The starting design is a 114-residue nanobody, and the model cannot place it on its target with any confidence. That target is a type II toxin-antitoxin system toxin of the RelE/ParE family, from a Spirochaetaceae bacterium.

Target: MIRIIWSTIAAQDLDDIVSWILDNHSTRQAESFVNTIDAEVQQLLQQPQSGRVIPELERQNITKYHELVLPPWRLFYTIDSDQVLIHAVIDGKRNIEDVLLRRNIR

Starting nanobody: QVQLVESGGGLVQAEGSLRLSCLVSGDVPFILVMGWYRQAPGKQREFVARIGLFGNTKYADSVRGRFTISKDNSKKTLYLQMGSLQPEDTAVYYCRLESGETYWGQGTQVTVSS

Predicted structure:
Amino acid sequence: MIRIIWSTIAAQDLDDIVSWILDNHSTRQAESFVNTIDAEVQQLLQQPQSGRVIPELERQNITKYHELVLPPWRLFYTIDSDQVLIHAVIDGKRNIEDVLLRRNIR
Amino acid sequence: QVQLVESGGGLVQAEGSLRLSCLVSGDVPFILVMGWYRQAPGKQREFVARIGLFGNTKYADSVRGRFTISKDNSKKTLYLQMGSLQPEDTAVYYCRLESGETYWGQGTQVTVSS
């Protein structure tokens, strides 16, 4: 049975994004974002491999990191046996390698 | 339909403590963010603390280390534990809820005497 695990930092990313949308847009847009994230992440329960390998890392022959692309956001995860570990939800303009290194994501 | 009712305010001496509660009643589908704001006389309402969907907390710099926000989802209640209270903490404290729309409570008065 696949389990979805949010790292503490990824959960913080999500709360930060929701707060930003609430401050700059609307409650309905924040709710829409959360529902979209939830729906996309739930698909990983059936197809954990469905997110693409992160292209920046694939070019370096690093293939264990997957992503869901939800513009303008990118959600990064890995698969470990029966666990999907969500490591980050970040703005797609950010340097993914810097984010992974700063958060000690392996 | 959704109502927020604050309680726990009152008069307290400096360096004292209070615990505010905010009961959420009505049909609330899910809660994105809950928080506390305060408004002193003649000033704009200011952020105090918030707790997100996943339980992550944020605090205004002026209260960090002294106040603790928490929630009990089974009781639909938000809390603010206020310690080391000072006269400048005197204000009406408001509960805020984001769930489909933004909801505010009517506020509870906190008065800190020296």

Nothing here is measured in a lab: structures and outcomes alike come from computer prediction. Each trial mutates the reference, meaning the best design so far. Numbering is sequential along each chain, with no antibody scheme.

## Trial 1: E101Y+T102N

On a quick pass, E101Y+T102N seems to hurt predicted binding. CDR3 trades an acid for an aromatic ring and a threonine for an amide. Neither design docks reliably, so there are no contacts to explain the drop.

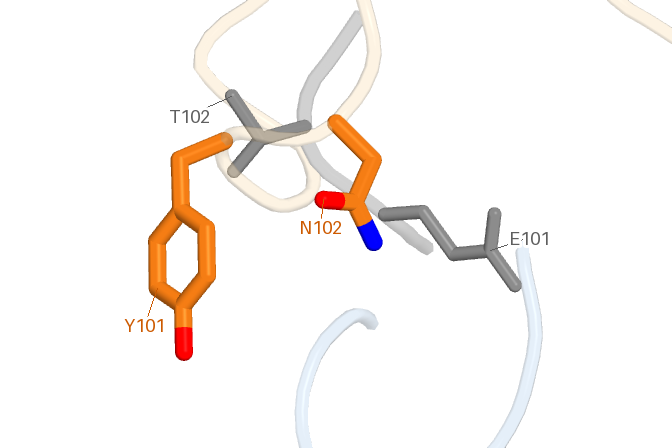
E101Y+T102N, with the old binder overlaid on the new pose, old side chains gray, new ones orange, and no target residue (otherwise blue) near enough to draw. These views use one predicted model apiece and draw its polar contacts as dashes; the discussion ignores those that don't recur across predictions.

## Trial 2: E98G+G100T

The E98G+G100T variant is predicted to bind more weakly than the reference. One CDR3 position loses its side chain while another gains one, and the placement remains uncertain.

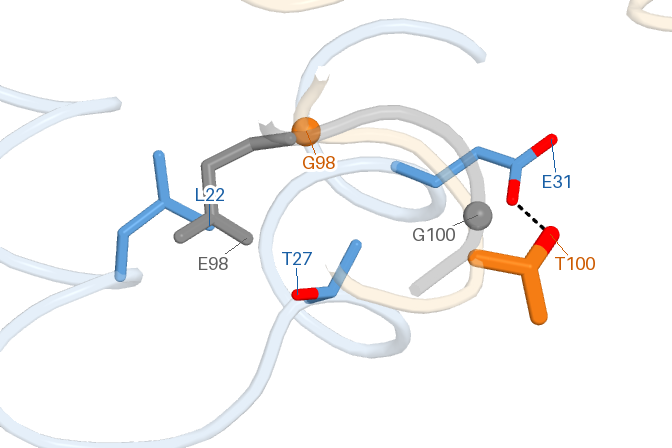
E98G+G100T with target residues L22, T27 and E31.

## Trial 3: R50W

R50W gives a predicted loss of affinity. A bulky ring replaces a flexible, positive side chain in CDR2, again without a dependable pose.

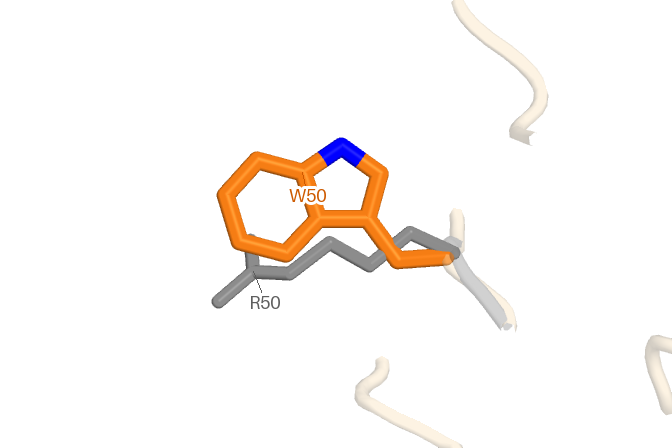
R50W, with the old binder overlaid on the new pose and no target residue near enough to draw.

## Trial 4: L53G

L53G probably impairs binding, according to the model. Glycine removes hydrophobic surface from CDR2 and can loosen a loop, but the docking is too uncertain to show whether either matters.

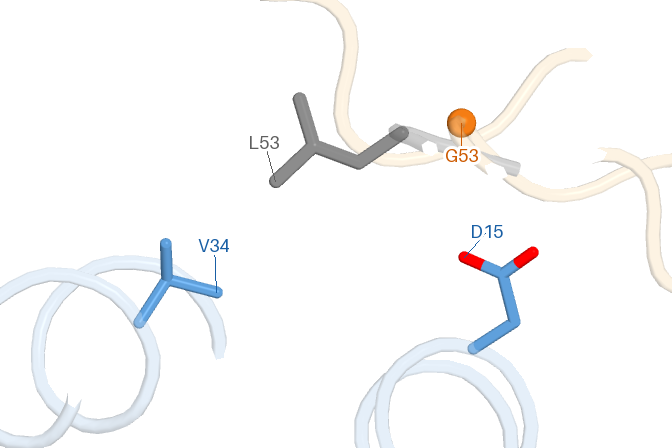
L53G with target residues D15 and V34.

## Trial 5: K58N+G100E

The K58N+G100E variant appears, in the prediction, to bind less strongly than the reference. These mutations, in CDR2 and CDR3, both make the nanobody more negative. With no settled pose, the cause stays open.

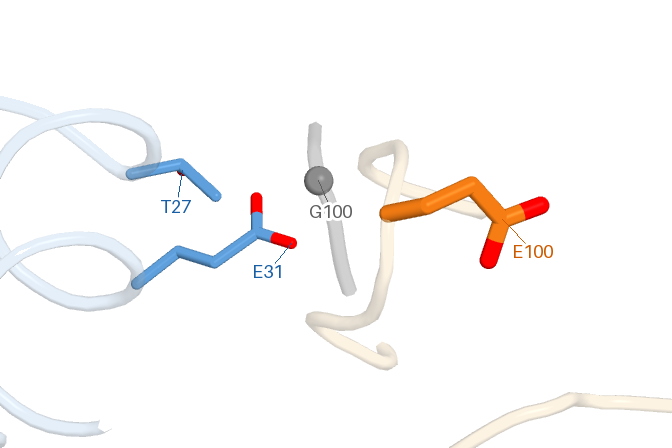
G100E with target residues T27 and E31.

## Trial 6: F54E

At first look, F54E hurts predicted binding. An acid replaces an aromatic ring in CDR2, and the nanobody still has no reliable position.

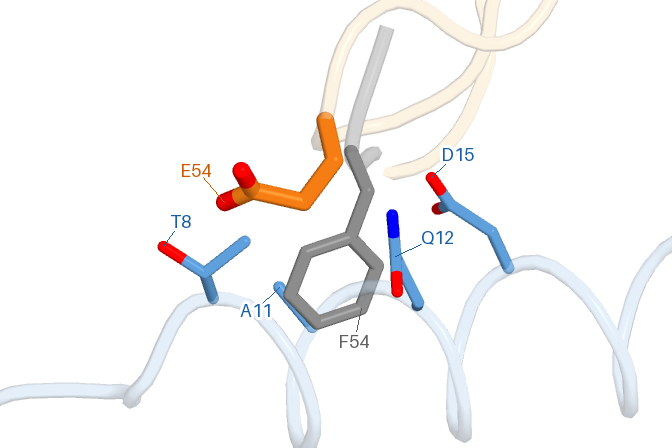
F54E, with the old binder overlaid on the new pose, and target residues T8, A11, Q12 and D15.

## Trial 7: F54M

The F54M variant is predicted to bind far more tightly and becomes the reference. A confident pose emerges, with M54 nestled against the target's W6, A11, L14 and D15 and its backbone hydrogen-bonded to D15.

This largely hydrophobic patch spans a strand and a helix. Flexible methionine plausibly fits it better than rigid phenylalanine, while glutamate would bring a negative charge close to the target's D15.

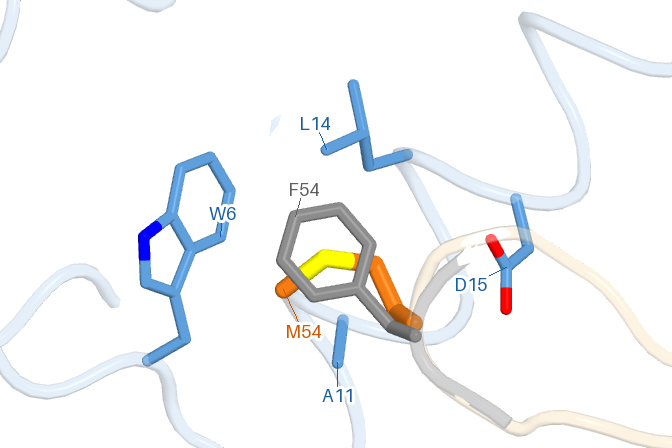
F54M with target residues W6, A11, L14 and D15.

## Trial 8: G100T

G100T leaves predicted affinity about level and is not kept. In CDR3, glycine only grazes the target's T27 and E31, whereas threonine makes a backbone hydrogen bond to T27. The nanobody's L32 also gains contact with target L22, but its E98 loses a hydrogen bond to T27, so the changes may cancel.

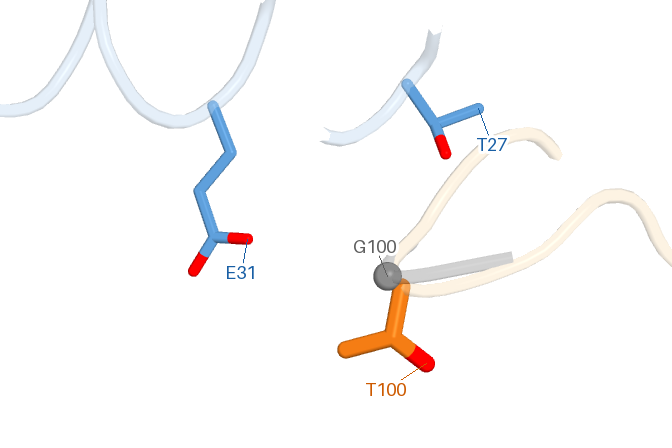
G100T with target residues T27 and E31.

## Trial 9: V33L

V33L probably improves binding, by a large predicted margin, and is carried forward. Valine at this CDR1 position rests on the target's L22, and the longer leucine reaches S19 too.

Elsewhere, the nanobody's L32 meets L22, and its R50 and R96 form salt bridges with target D16 and D23, respectively. The extra reach may seat the whole binder better along the helix.

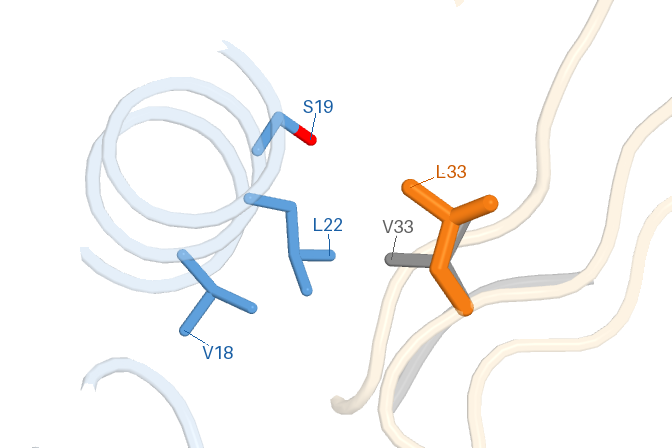
V33L with target residues V18, S19 and L22.

## Trial 10: F30R+L33E

The F30R+L33E variant is expected to bind more strongly and takes over as the reference. In CDR1, R30 keeps phenylalanine's contact with the target's V34 and adds a hydrogen bond to N35 and a salt bridge with D38. E33 still lies against target L22 but now hydrogen-bonds to S19.

Both side chains pair a packing stem with a polar tip, which may suit this mixed surface, though their effects cannot be separated. The gain comes despite three lost nanobody-to-target contacts: L32 with V18, R50 with D16, and the G100 backbone with E31.

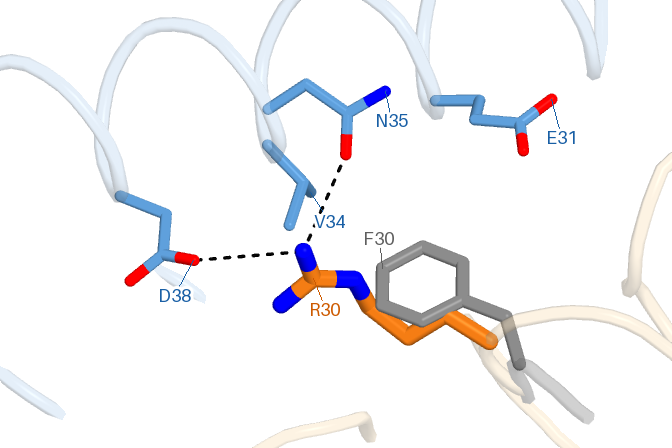
F30R with target residues E31, V34, N35 and D38.

## Trial 11: T102M

On a quick pass, T102M looks neutral for predicted binding, so the reference stands. Threonine in CDR3 hydrogen-bonds to the target's T27, which methionine merely brushes. That bond appears dispensable.

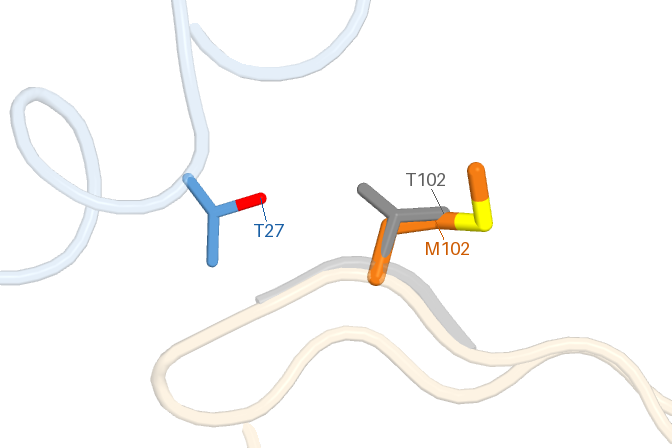
T102M with target residue T27.

## Trial 12: E101N+T102S

The E101N+T102S variant and the reference are predicted to bind about equally, and the pair is not kept. Serine preserves the hydroxyl and its hydrogen bond to the target's T27. Position 101 hardly reaches T27 as either acid or amide.

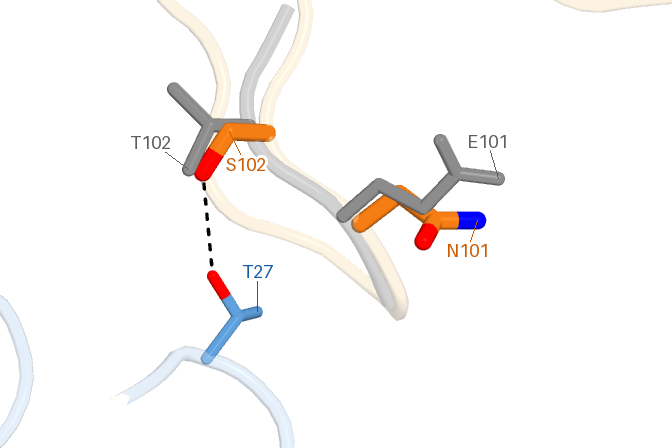
E101N+T102S with target residue T27.

## Trial 13: S99R

S99R brings a predicted loss of affinity. Serine and arginine both just skim the target's T27 from CDR3, but the nanobody's L32 loses its packing against target L22. The larger side chain may disturb CDR1 indirectly.

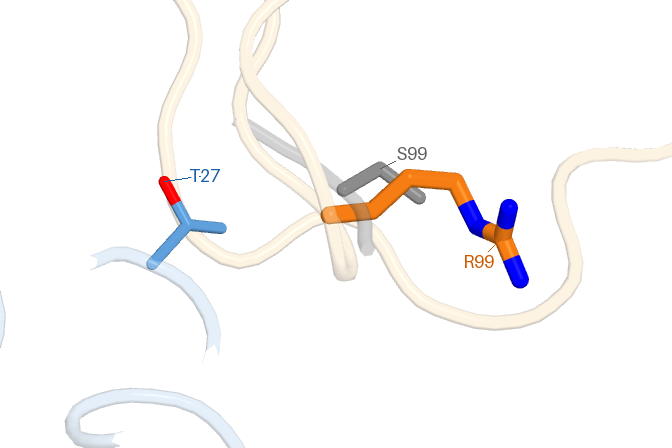
S99R with target residue T27.

## Trial 14: R96S

R96S probably makes no difference to modelled binding and is set aside. The nanobody's R96, in CDR3, no longer holds a steady target contact in this reference, and serine makes none either. Its R50 picks up a salt bridge with target D23, without evident benefit.

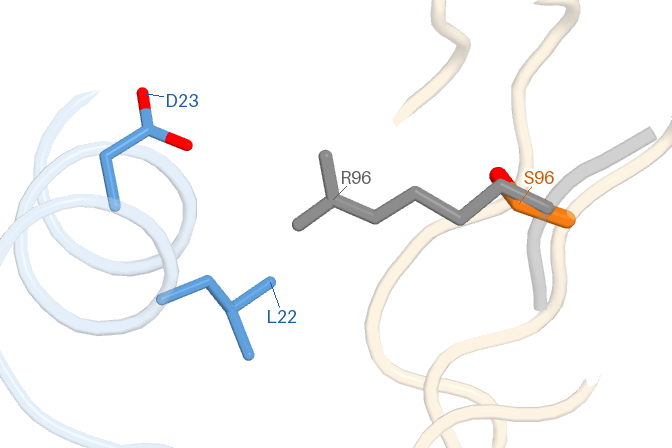
R96S with target residues L22 and D23.

## Trial 15: L32R+E101N

The L32R+E101N variant is predicted to bind far less strongly, and the confident pose disappears. In the reference, CDR1's L32 sits among the target's L22, A30, E31 and V34, while E101 has only a glancing contact with T27.

A charge in that mostly hydrophobic site is the likelier cause, since E101N was tolerated alongside T102S, but L32R is not tested alone.

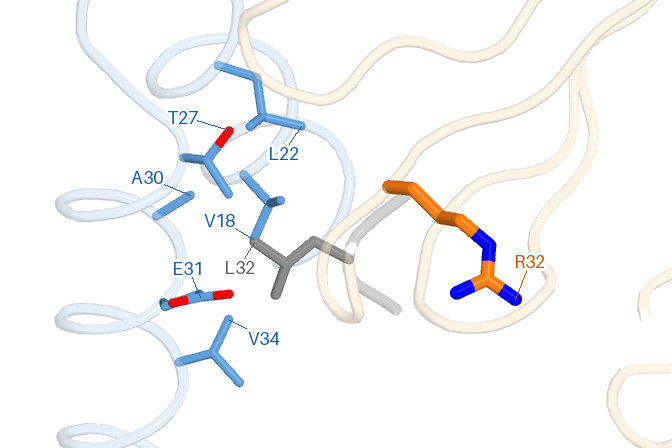
L32R with target residues V18, L22, T27, A30, E31 and V34.

## Trial 16: L53I

At first look, L53I is neutral for predicted binding, and leucine stays. Isoleucine keeps this CDR2 position's backbone hydrogen bond to the target's D15 but loses contact with V34, while the nanobody's R50 gains a salt bridge with target D23. Given the earlier drop with glycine, some side-chain bulk may matter more than its exact shape.

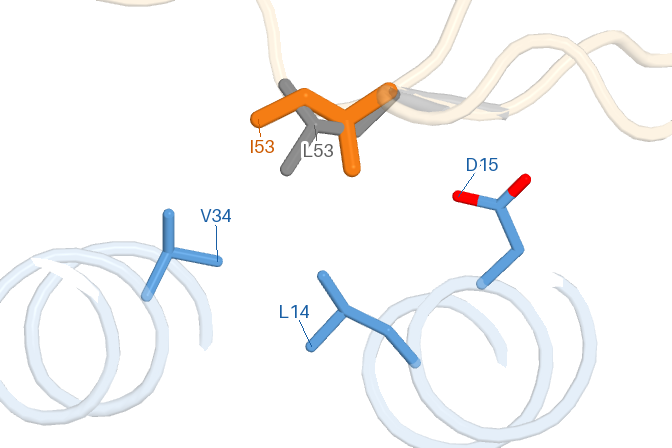
L53I with target residues L14, D15 and V34.

## Trial 17: G52S+M54F

The G52S+M54F variant is predicted to bind far more weakly. Locally, CDR2 looks fine: F54 keeps methionine's contacts, and S52 presses on the target's D15, which glycine only grazed, and hydrogen-bonds to S19. The nanobody's R50 even gains a salt bridge with target D23.

However, three nanobody-to-target hydrogen bonds vanish: R50 to S19, the G55 backbone to D15, and N56 to the A11 backbone. The added bulk may displace the loop. Phenylalanine's earlier showing makes it a suspect, but serine could contribute too.

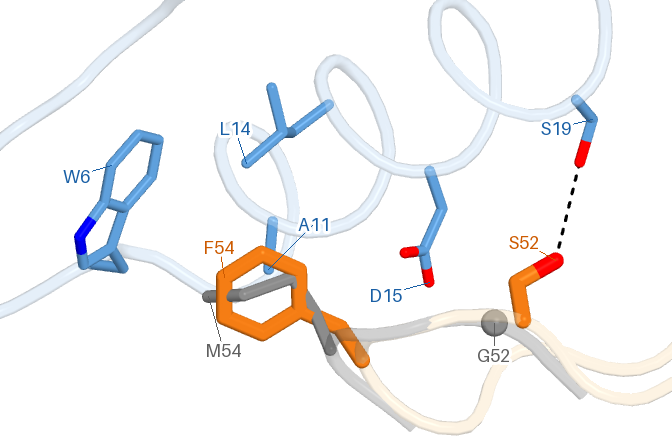
G52S+M54F with target residues W6, A11, L14, D15 and S19.

## Trial 18: L32F

L32F causes a large predicted loss of affinity. Leucine contacts the target's L22, A30, E31 and V34, but phenylalanine scarcely reaches L22, and the pose shifts so that the nanobody's I31 takes over L22, A30 and E31.

The nanobody's R30 loses target V34 and D38, and its R50 loses the bond to S19. The ring seems to be the wrong size or shape for this site.

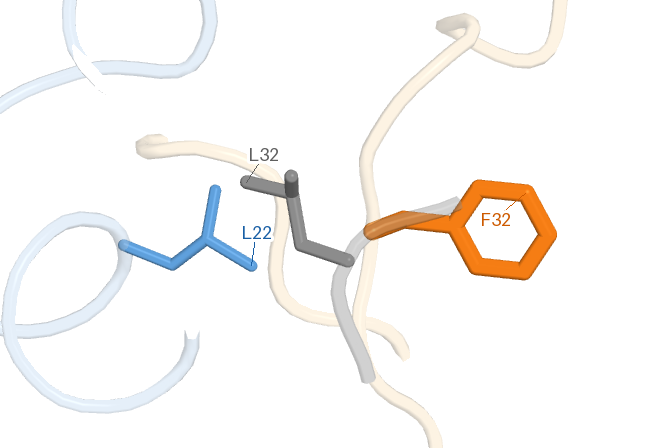
L32F, with the old binder overlaid on the new pose, and target residue L22.

## What the predictions favor

The best design is the one from trial 10, which differs from the start by F30R+V33E+F54M. It has a confident modelled interface and is predicted to bind far better than the starting nanobody.

Final nanobody: QVQLVESGGGLVQAEGSLRLSCLVSGDVPRILEMGWYRQAPGKQREFVARIGLMGNTKYADSVRGRFTISKDNSKKTLYLQMGSLQPEDTAVYYCRLESGETYWGQGTQVTVSS

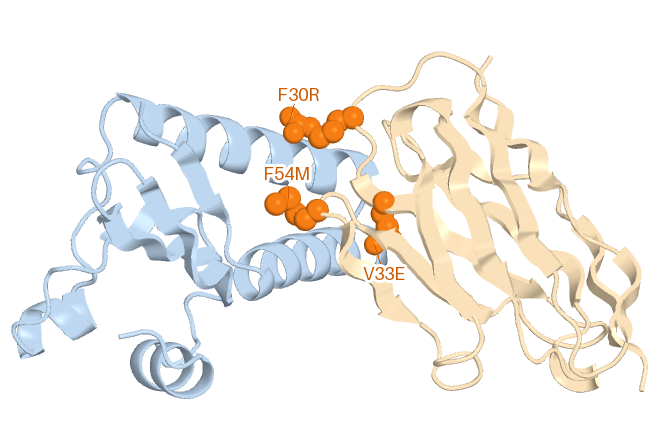
The final complex, with the target pale blue, the nanobody pale orange and the side chains that differ from the start as orange spheres.

The predictions favor two nonpolar anchors on this mostly helical face: a flexible methionine at nanobody position 54 against the target's W6, A11 and L14, and a leucine at 32 among the target's L22, A30 and V34. Designs with an aromatic or charged residue at either position fare worse.

Polar contacts surround these anchors. The nanobody's backbone from 53 to 56 and its N56 side chain hydrogen-bond to target D15, and its R50 bonds to S19. Position 33 favors leucine over valine, and glutamate there does well together with arginine at 30, reaching the target's S19 while the arginine reaches N35 and D38.

CDR3 contacts the target's L22 and T27 through E98 and T102, and tolerates several substitutions without a predicted gain. The changes to avoid are arginine at 99, glycine at 53, and added bulk that may break the CDR2 hydrogen bonds.